Scientist: Which surface of the target, a serine aminopeptidase S33 domain-containing protein, does this 64-residue minibinder cover?

Target: MTSAQLTAAGSVPTAAAWDNPPAVAPRGTVILIAGRGEHPGLYERFGNRIASDGYRVRVVGDPTAHGKTVASQVQQLSTDPDLPAPRVLAGSDAGAAFAAALVATGKVRVDGLILVGLPGGEATATGIREWEWETELDERTACPTHQARLDADVSVRRGALTVPVPRSWITDGDLRRVTVPVLGLHGTADILSPLPAARERYAGAPVAEFVTIDGGKHDALNDATHRTAAAVVVLFLERLRAGADLPEIARWTPWS

Starting binder: MSAKRLRDFERNVMGVKWLYELALNRALEKAAETGDIEALKKEIKRIEEDYEKNMRLVYKYFLS

The two are predicted to dock like this:
Amino acid sequence: MTSAQLTAAGSVPTAAAWDNPPAVAPRGTVILIAGRGEHPGLYERFGNRIASDGYRVRVVGDPTAHGKTVASQVQQLSTDPDLPAPRVLAGSDAGAAFAAALVATGKVRVDGLILVGLPGGEATATGIREWEWETELDERTACPTHQARLDADVSVRRGALTVPVPRSWITDGDLRRVTVPVLGLHGTADILSPLPAARERYAGAPVAEFVTIDGGKHDALNDATHRTAAAVVVLFLERLRAGADLPEIARWTPWS
Amino acid sequence: MSAKRLRDFERNVMGVKWLYELALNRALEKAAETGDIEALKKEIKRIEEDYEKNMRLVYKYFLS
Repeated sequence: MTSAQLTAAGSVPTAAAWDNPPAVAPRGTVILIAGRGEHPGLYERFGNRIASDGYRVRVVGDPTAHGKTVASQVQQLSTDPDLPAPRVLAGSDAGAAFAAALVATGKVRVDGLILVGLPGGEATATGIREWEWETELDERTACPTHQARLDADVSVRRGALTVPVPRSWITDGDLRRVTVPVLGLHGTADILSPLPAARERYAGAPVAEFVTIDGGKHDALNDATHRTAAAVVVLFLERLRAGADLPEIARWTPWS
Repeated sequence: MSAKRLRDFERNVMGVKWLYELALNRALEKAAETGDIEALKKEIKRIEEDYEKNMRLVYKYFLS
């Protein structure tokens, strides 16, 4: 904590950063907006993994807590001359809804968009206090390591999944208006954002791919299958580097 | 249908139900606070329409 008299009223999560190793040439930038109750440091495993393949990763905090500041941080990062192109905006949970809204309304210009656990068009939550913390943990992730991290982390806001995702982010986040490539990443077992309603949001997007993780929970980047999710993200980034039409680069071929 | 796909179907049904309950509870709490019955009626109609649409999408995705 910085000086109390200077930072007490302006205490906003600092963006976290994970950079390519010095020996690896930078290949692009991923700016990620965290979900409800999260702080940027929760993305350390993801950040290190993506950075190891040459990308620079920046993570900003929960937009439901600090929406204007998060929007300003994303705008600054998306125009930072020291961050290499292509620049991709990503978001998880409420962060996905906010990322979609920022790009669809033209407030942030990027080369690609990654949406993880995207809330469907009717994702609102209030008044339910029946979820014990253990249930909240289990519905976020099946990863024991990540559950332990969330359970021990005093900066994580327990009960935050009951905070509503603003409807305006859902309506503003019209993916039909997003002309850059979109990757959707979604667990098939996600109770917080049921898959079919979320998938429907992608249907009119000009260039979009929707990837499901079999049995996956809500926090797909930090779920038990985080290695698979990271691989899907890296492949998308590599394909985006090859072209905005997302050339396949690698292709499954049948034996016959 | 595989057992794994059936379990995912069940969880998606649970998710749609859970979101409906949350939305309805929010609408009722707001109406109690404001006393605005016309707003409540409009919101309930929207919530029920959304529930029906989302449940149809779950059925279409998993049972087709």

Colleague: A patch of loops and adjoining helices. The binder's first helix lies along the target loops around T126 and I191, while its second covers target P196 and E200. All structures and binding changes here are computed rather than measured, reflecting how a prediction model rates each interface. Each trial modifies the parent, the best design so far.

Scientist: How does G15S+N25E alter recognition of the target?

Colleague: Predicted recognition improves greatly, and this becomes the parent. In the first helix, G15 only grazes target I191 and P194; serine rests against both and hydrogen-bonds to the I191 backbone. Position 25 has no stable contact before or after, so serine is the likelier contributor, though the pair isn't separated.

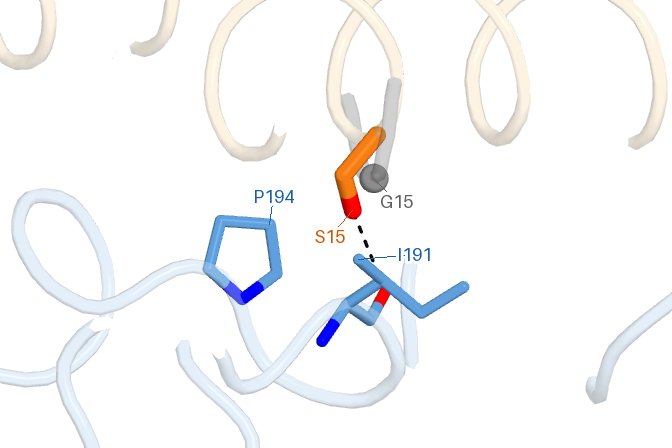
G15S beside target I191 and P194, with the old side chain gray, the new orange and target residues blue. Dashes in these pictures mark polar contacts in a single prediction; the text follows the consensus of the predictions, so the two can differ.

Scientist: Judge S15L+L19N: does binding drop?

Colleague: Yes, predicted binding drops sharply. Leucine at 15 still touches target I191 and P194 but loses the backbone hydrogen bond, while asparagine at 19 gives up leucine's contact with P194. Binder D8 also lets go of target T188. Either mutation could be responsible.

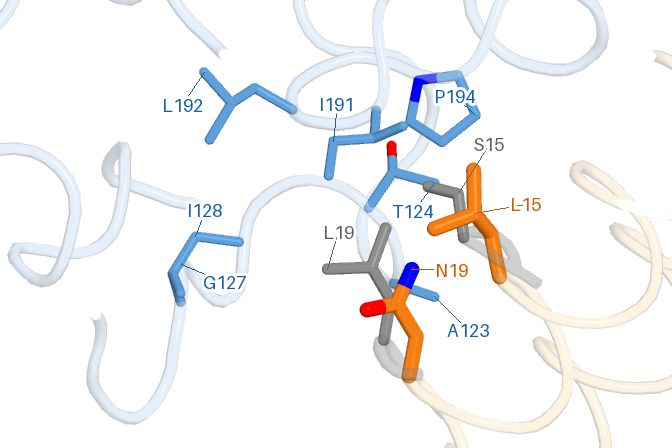
S15L+L19N among target T124, I128, I191 and P194.

Scientist: Is K53H predicted to strengthen or weaken binding?

Colleague: Neither, so the parent stays. In the second helix, lysine hardly reaches target E200, whereas histidine lies against it and forms a hydrogen bond. An added contact need not improve a design.

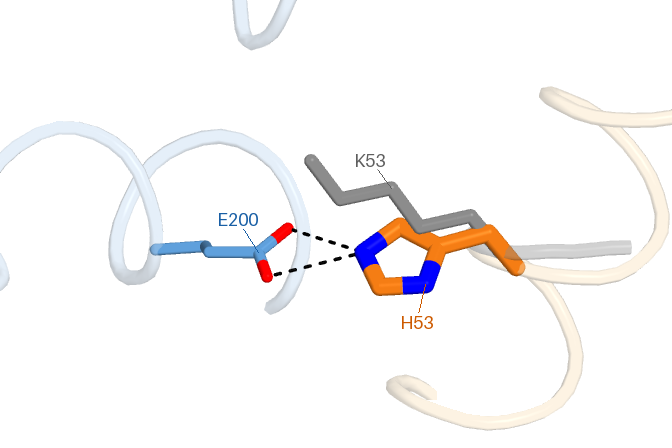
K53H beside target E200.

Scientist: Tell me whether K17E+Y20R+R26N gains or loses affinity.

Colleague: It gains predicted affinity, and all three mutations carry forward. Positions 17 and 20 make no lasting target contact either way. Asparagine at 26 keeps arginine's hydrogen bond to the target T126 backbone and adds one to R129. A neutral amide may suit that positive neighbour better, although the other mutations could contribute.

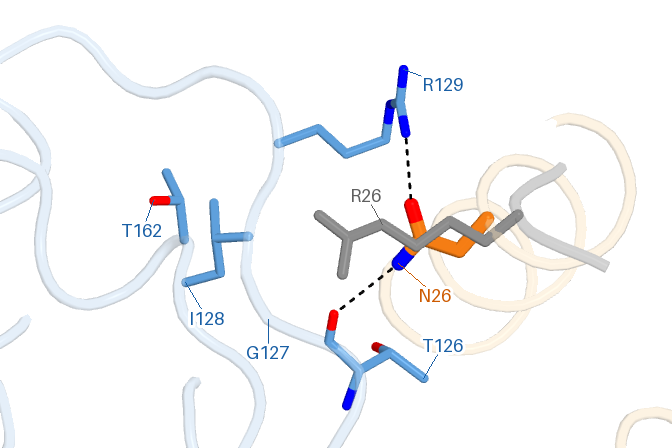
R26N beside target T126, G127 and R129.

Scientist: Quick check on L22Q: gain, loss, or wash?

Colleague: A predicted gain, giving a new parent. Leucine leans on target G127 and I128; glutamine instead lies against R129 and hydrogen-bonds to its backbone. Binder N26 also gains a bond to the target G127 backbone. This loop seems to favor polar partners for its exposed peptide groups.

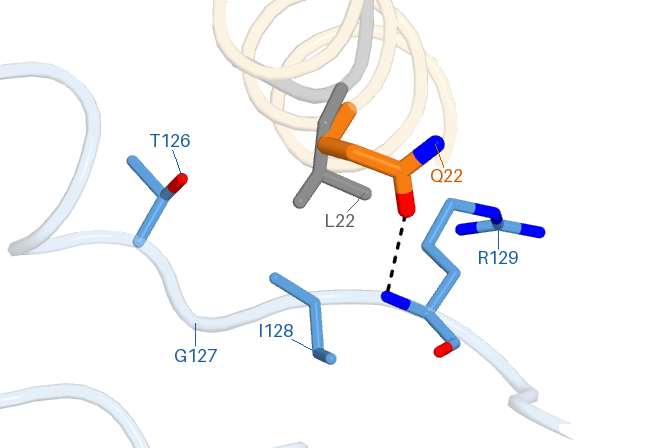
L22Q beside the target loop from T126 to R129.

Scientist: What does S15G+D50A do to recognition?

Colleague: Predicted recognition is about unchanged, and neither is kept. Glycine loses the bond to target I191. In the second helix, alanine trades aspartate's bonds to the target E122 and A123 backbone for simple contact with A123. Both changes might matter little, or they might cancel.

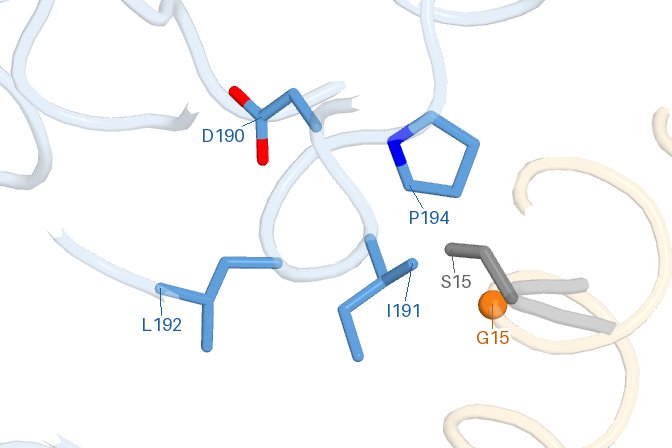
S15G beside target I191 and P194.

Scientist: Does binding drop with K4R?

Colleague: No, it holds steady in the prediction, and the parent stays. Near the start of the first helix, either positive side chain forms a salt bridge with target D214. Arginine's extra packing there brings no evident benefit.

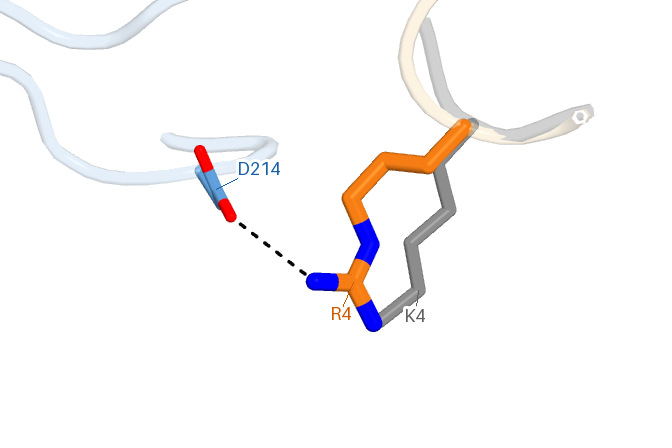
K4R beside target D214.

Scientist: Is F62Y expected to strengthen or weaken binding?

Colleague: Neither; predicted binding stays about the same, and F62 remains. Both rings sit against target P196 from the end of the second helix, and the added hydroxyl finds no target partner.

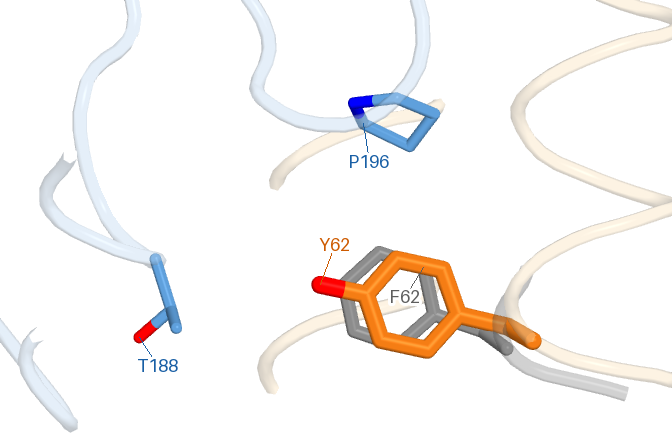
F62Y near target T188 and P196.

Scientist: Does E43R gain or lose affinity?

Colleague: Modelled affinity is essentially unchanged, so E43 stays. Reversing this second-helix charge removes a salt bridge to target R167, leaving arginine just brushing E122 and T126. Binder R46 gains a salt bridge to target E122, which may compensate.

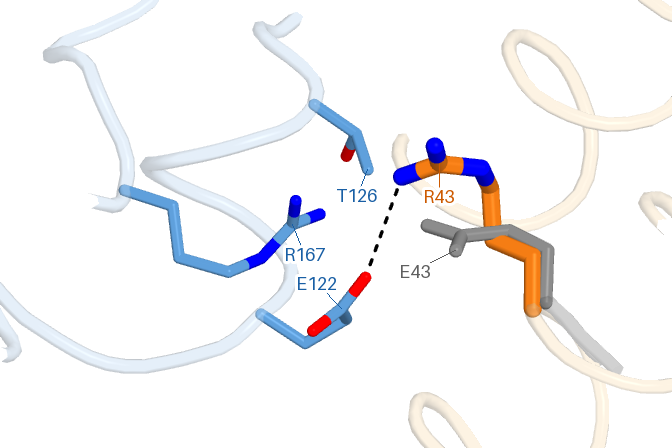
E43R among target E122, T126 and R167.

Scientist: And N54D: gain, loss, or wash?

Colleague: A predicted wash, and it isn't kept. These similarly sized side chains both meet target A197. Around target E122, binder R46 gains a salt bridge while binder D50 loses its hold, possibly an even exchange.

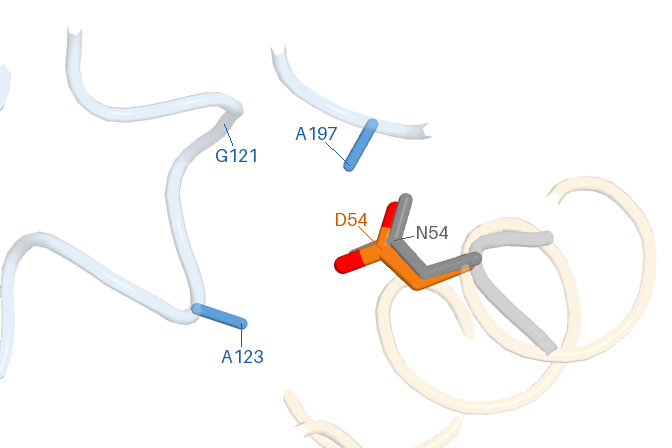
N54D near target G121, A123 and A197.

Scientist: How does A23G+E29A+D50A alter recognition?

Colleague: Predicted recognition worsens greatly. In the parent, A23 touches target T126, E29 pairs with target R129, and D50 bonds to the backbone of target E122 and A123. The variant cannot be placed reliably, so its contacts are unknown. Losing the salt bridge or loosening the helix with glycine could hurt, but no mutation is isolated.

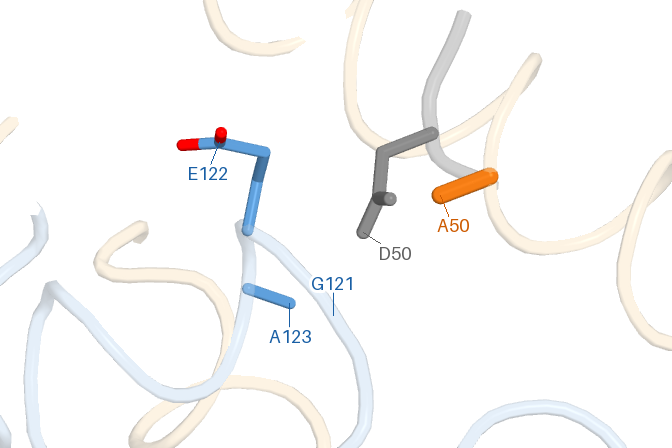
D50A near target G121, E122 and A123, with the variant overlaid on the parent's pose.

Scientist: Judge D50F: does binding fall?

Colleague: Yes, predicted binding falls. Phenylalanine still meets target G121 and E122, without aspartate's hydrogen bonds. Binder S15 loses contact with target P194, and binder N54 with target A197, suggesting that the bulky ring shifts the fit elsewhere.

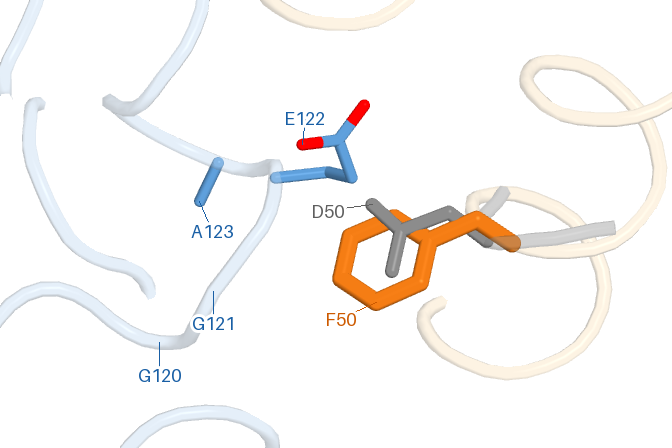
D50F beside target G121, E122 and A123.

Scientist: Is R11M+D50S predicted to bind more strongly or more weakly?

Colleague: Neither, so the parent stands. Methionine in the first helix forfeits arginine's salt bridge to target E139 and bond to the A189 backbone, while serine scarcely reaches A123. Binder W18, L19 and R46 gain contacts, which may offset those losses.

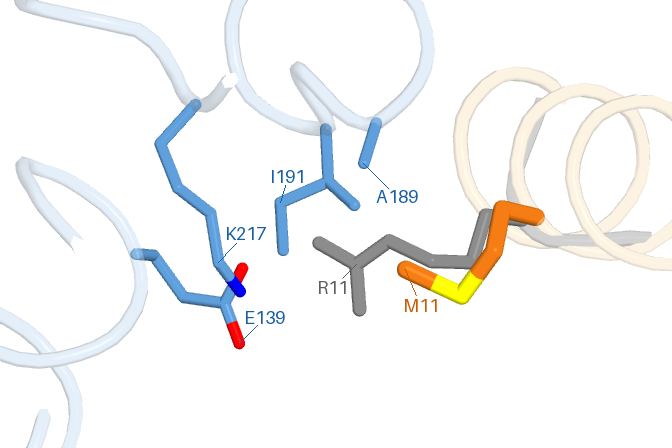
R11M among target E139, A189, I191 and K217.

Scientist: Tell me whether S15D+W18E+F62W gains or loses affinity.

Colleague: It loses a great deal of predicted affinity, and no dependable bound arrangement emerges. The parent's S15 bonds to target I191, its W18 nestles against I128 and W131, and its F62 meets P196. Putting two negative charges against largely nonpolar surfaces is plausibly costly, though the larger ring at 62 may also matter.

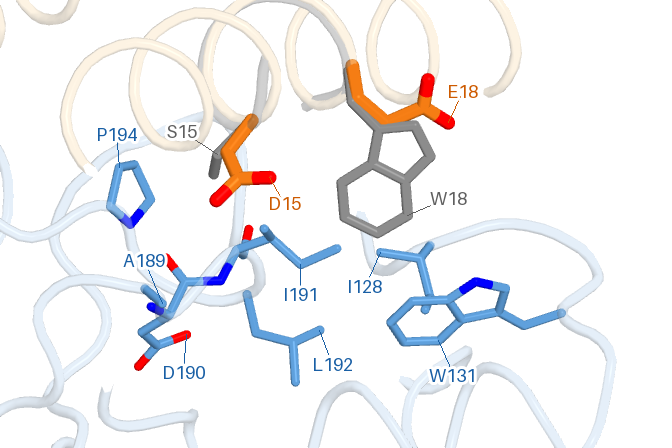
S15D+W18E near target I128, W131, I191 and P194, with the variant overlaid on the parent's pose.

Scientist: Quick check on N26D+F62Y: gain, loss, or wash?

Colleague: A predicted loss. Tyrosine keeps the contact with target P196 and is neutral alone, which points to N26D. Aspartate forms a salt bridge with target R129 but loses the backbone bonds to T126 and G127. Asparagine can donate hydrogen bonds as well as accept them, which seems worth more here than charge.

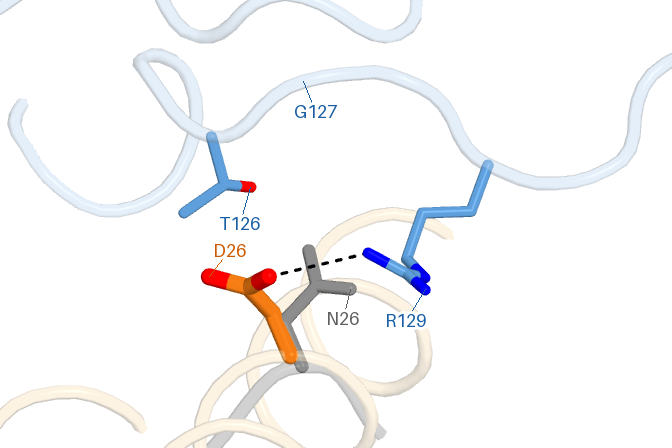
N26D beside target T126, G127 and R129.

Scientist: How does D50A alone alter recognition?

Colleague: Predicted recognition improves, and the mutation is kept. Alanine gives up the backbone bonds to target E122 and A123 and only skims A123, while binder L19 gains contact with target T124. The contacts don't readily explain the gain. Perhaps alanine avoids both the cost of stripping water from aspartate and the bulk of phenylalanine. In hindsight, S15G probably cancels this benefit, and A23G+E29A probably drives the triple mutant's decline.

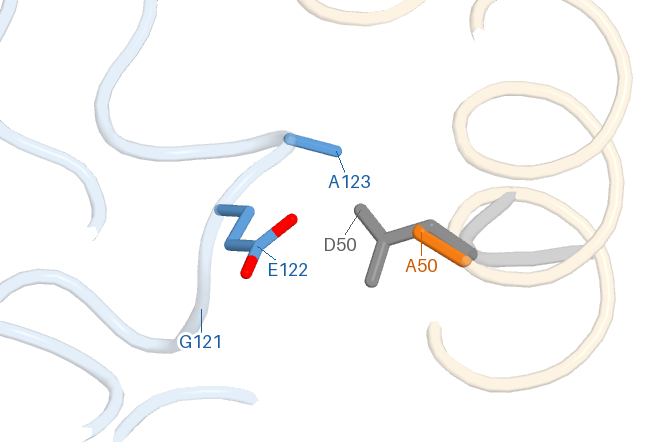
D50A beside target G121, E122 and A123.

Scientist: Which design is best overall?

Colleague: That one, carrying G15S+K17E+Y20R+L22Q+N25E+R26N+D50A. It is predicted to bind far better than the starting design, with a confidently modelled interface.

Final binder: MSAKRLRDFERNVMSVEWLREQALENALEKAAETGDIEALKKEIKRIEEAYEKNMRLVYKYFLS

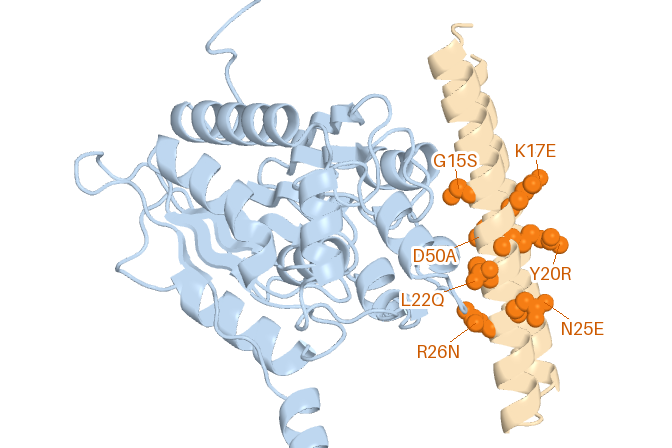
The final complex, with the target pale blue, the binder pale orange and side chains that differ from the start as orange spheres.

Scientist: So what does this target want from a binder?

Colleague: The predictions favor neutral polar side chains that bond to its loop backbones: binder S15 to target I191, and binder Q22 and N26 to the stretch from G127 to R129. They also favor a small alanine at binder position 50.

Nonpolar packing surrounds those bonds. Binder W18 covers target I128 and W131, binder V16 and L19 meet P194, and binder L57, V58, Y61 and F62 gather around P196, though most of these are never varied alone. Binder positions 4, 43, 53, 54 and 62 tolerate the single mutations tried.

The predictions disfavor phenylalanine at 50 and, apparently, aspartate at 26. With less certainty, since those mutations come in groups, they also argue against leucine or acid at 15, polar replacements for W18 or L19, and giving up A23 and E29 together.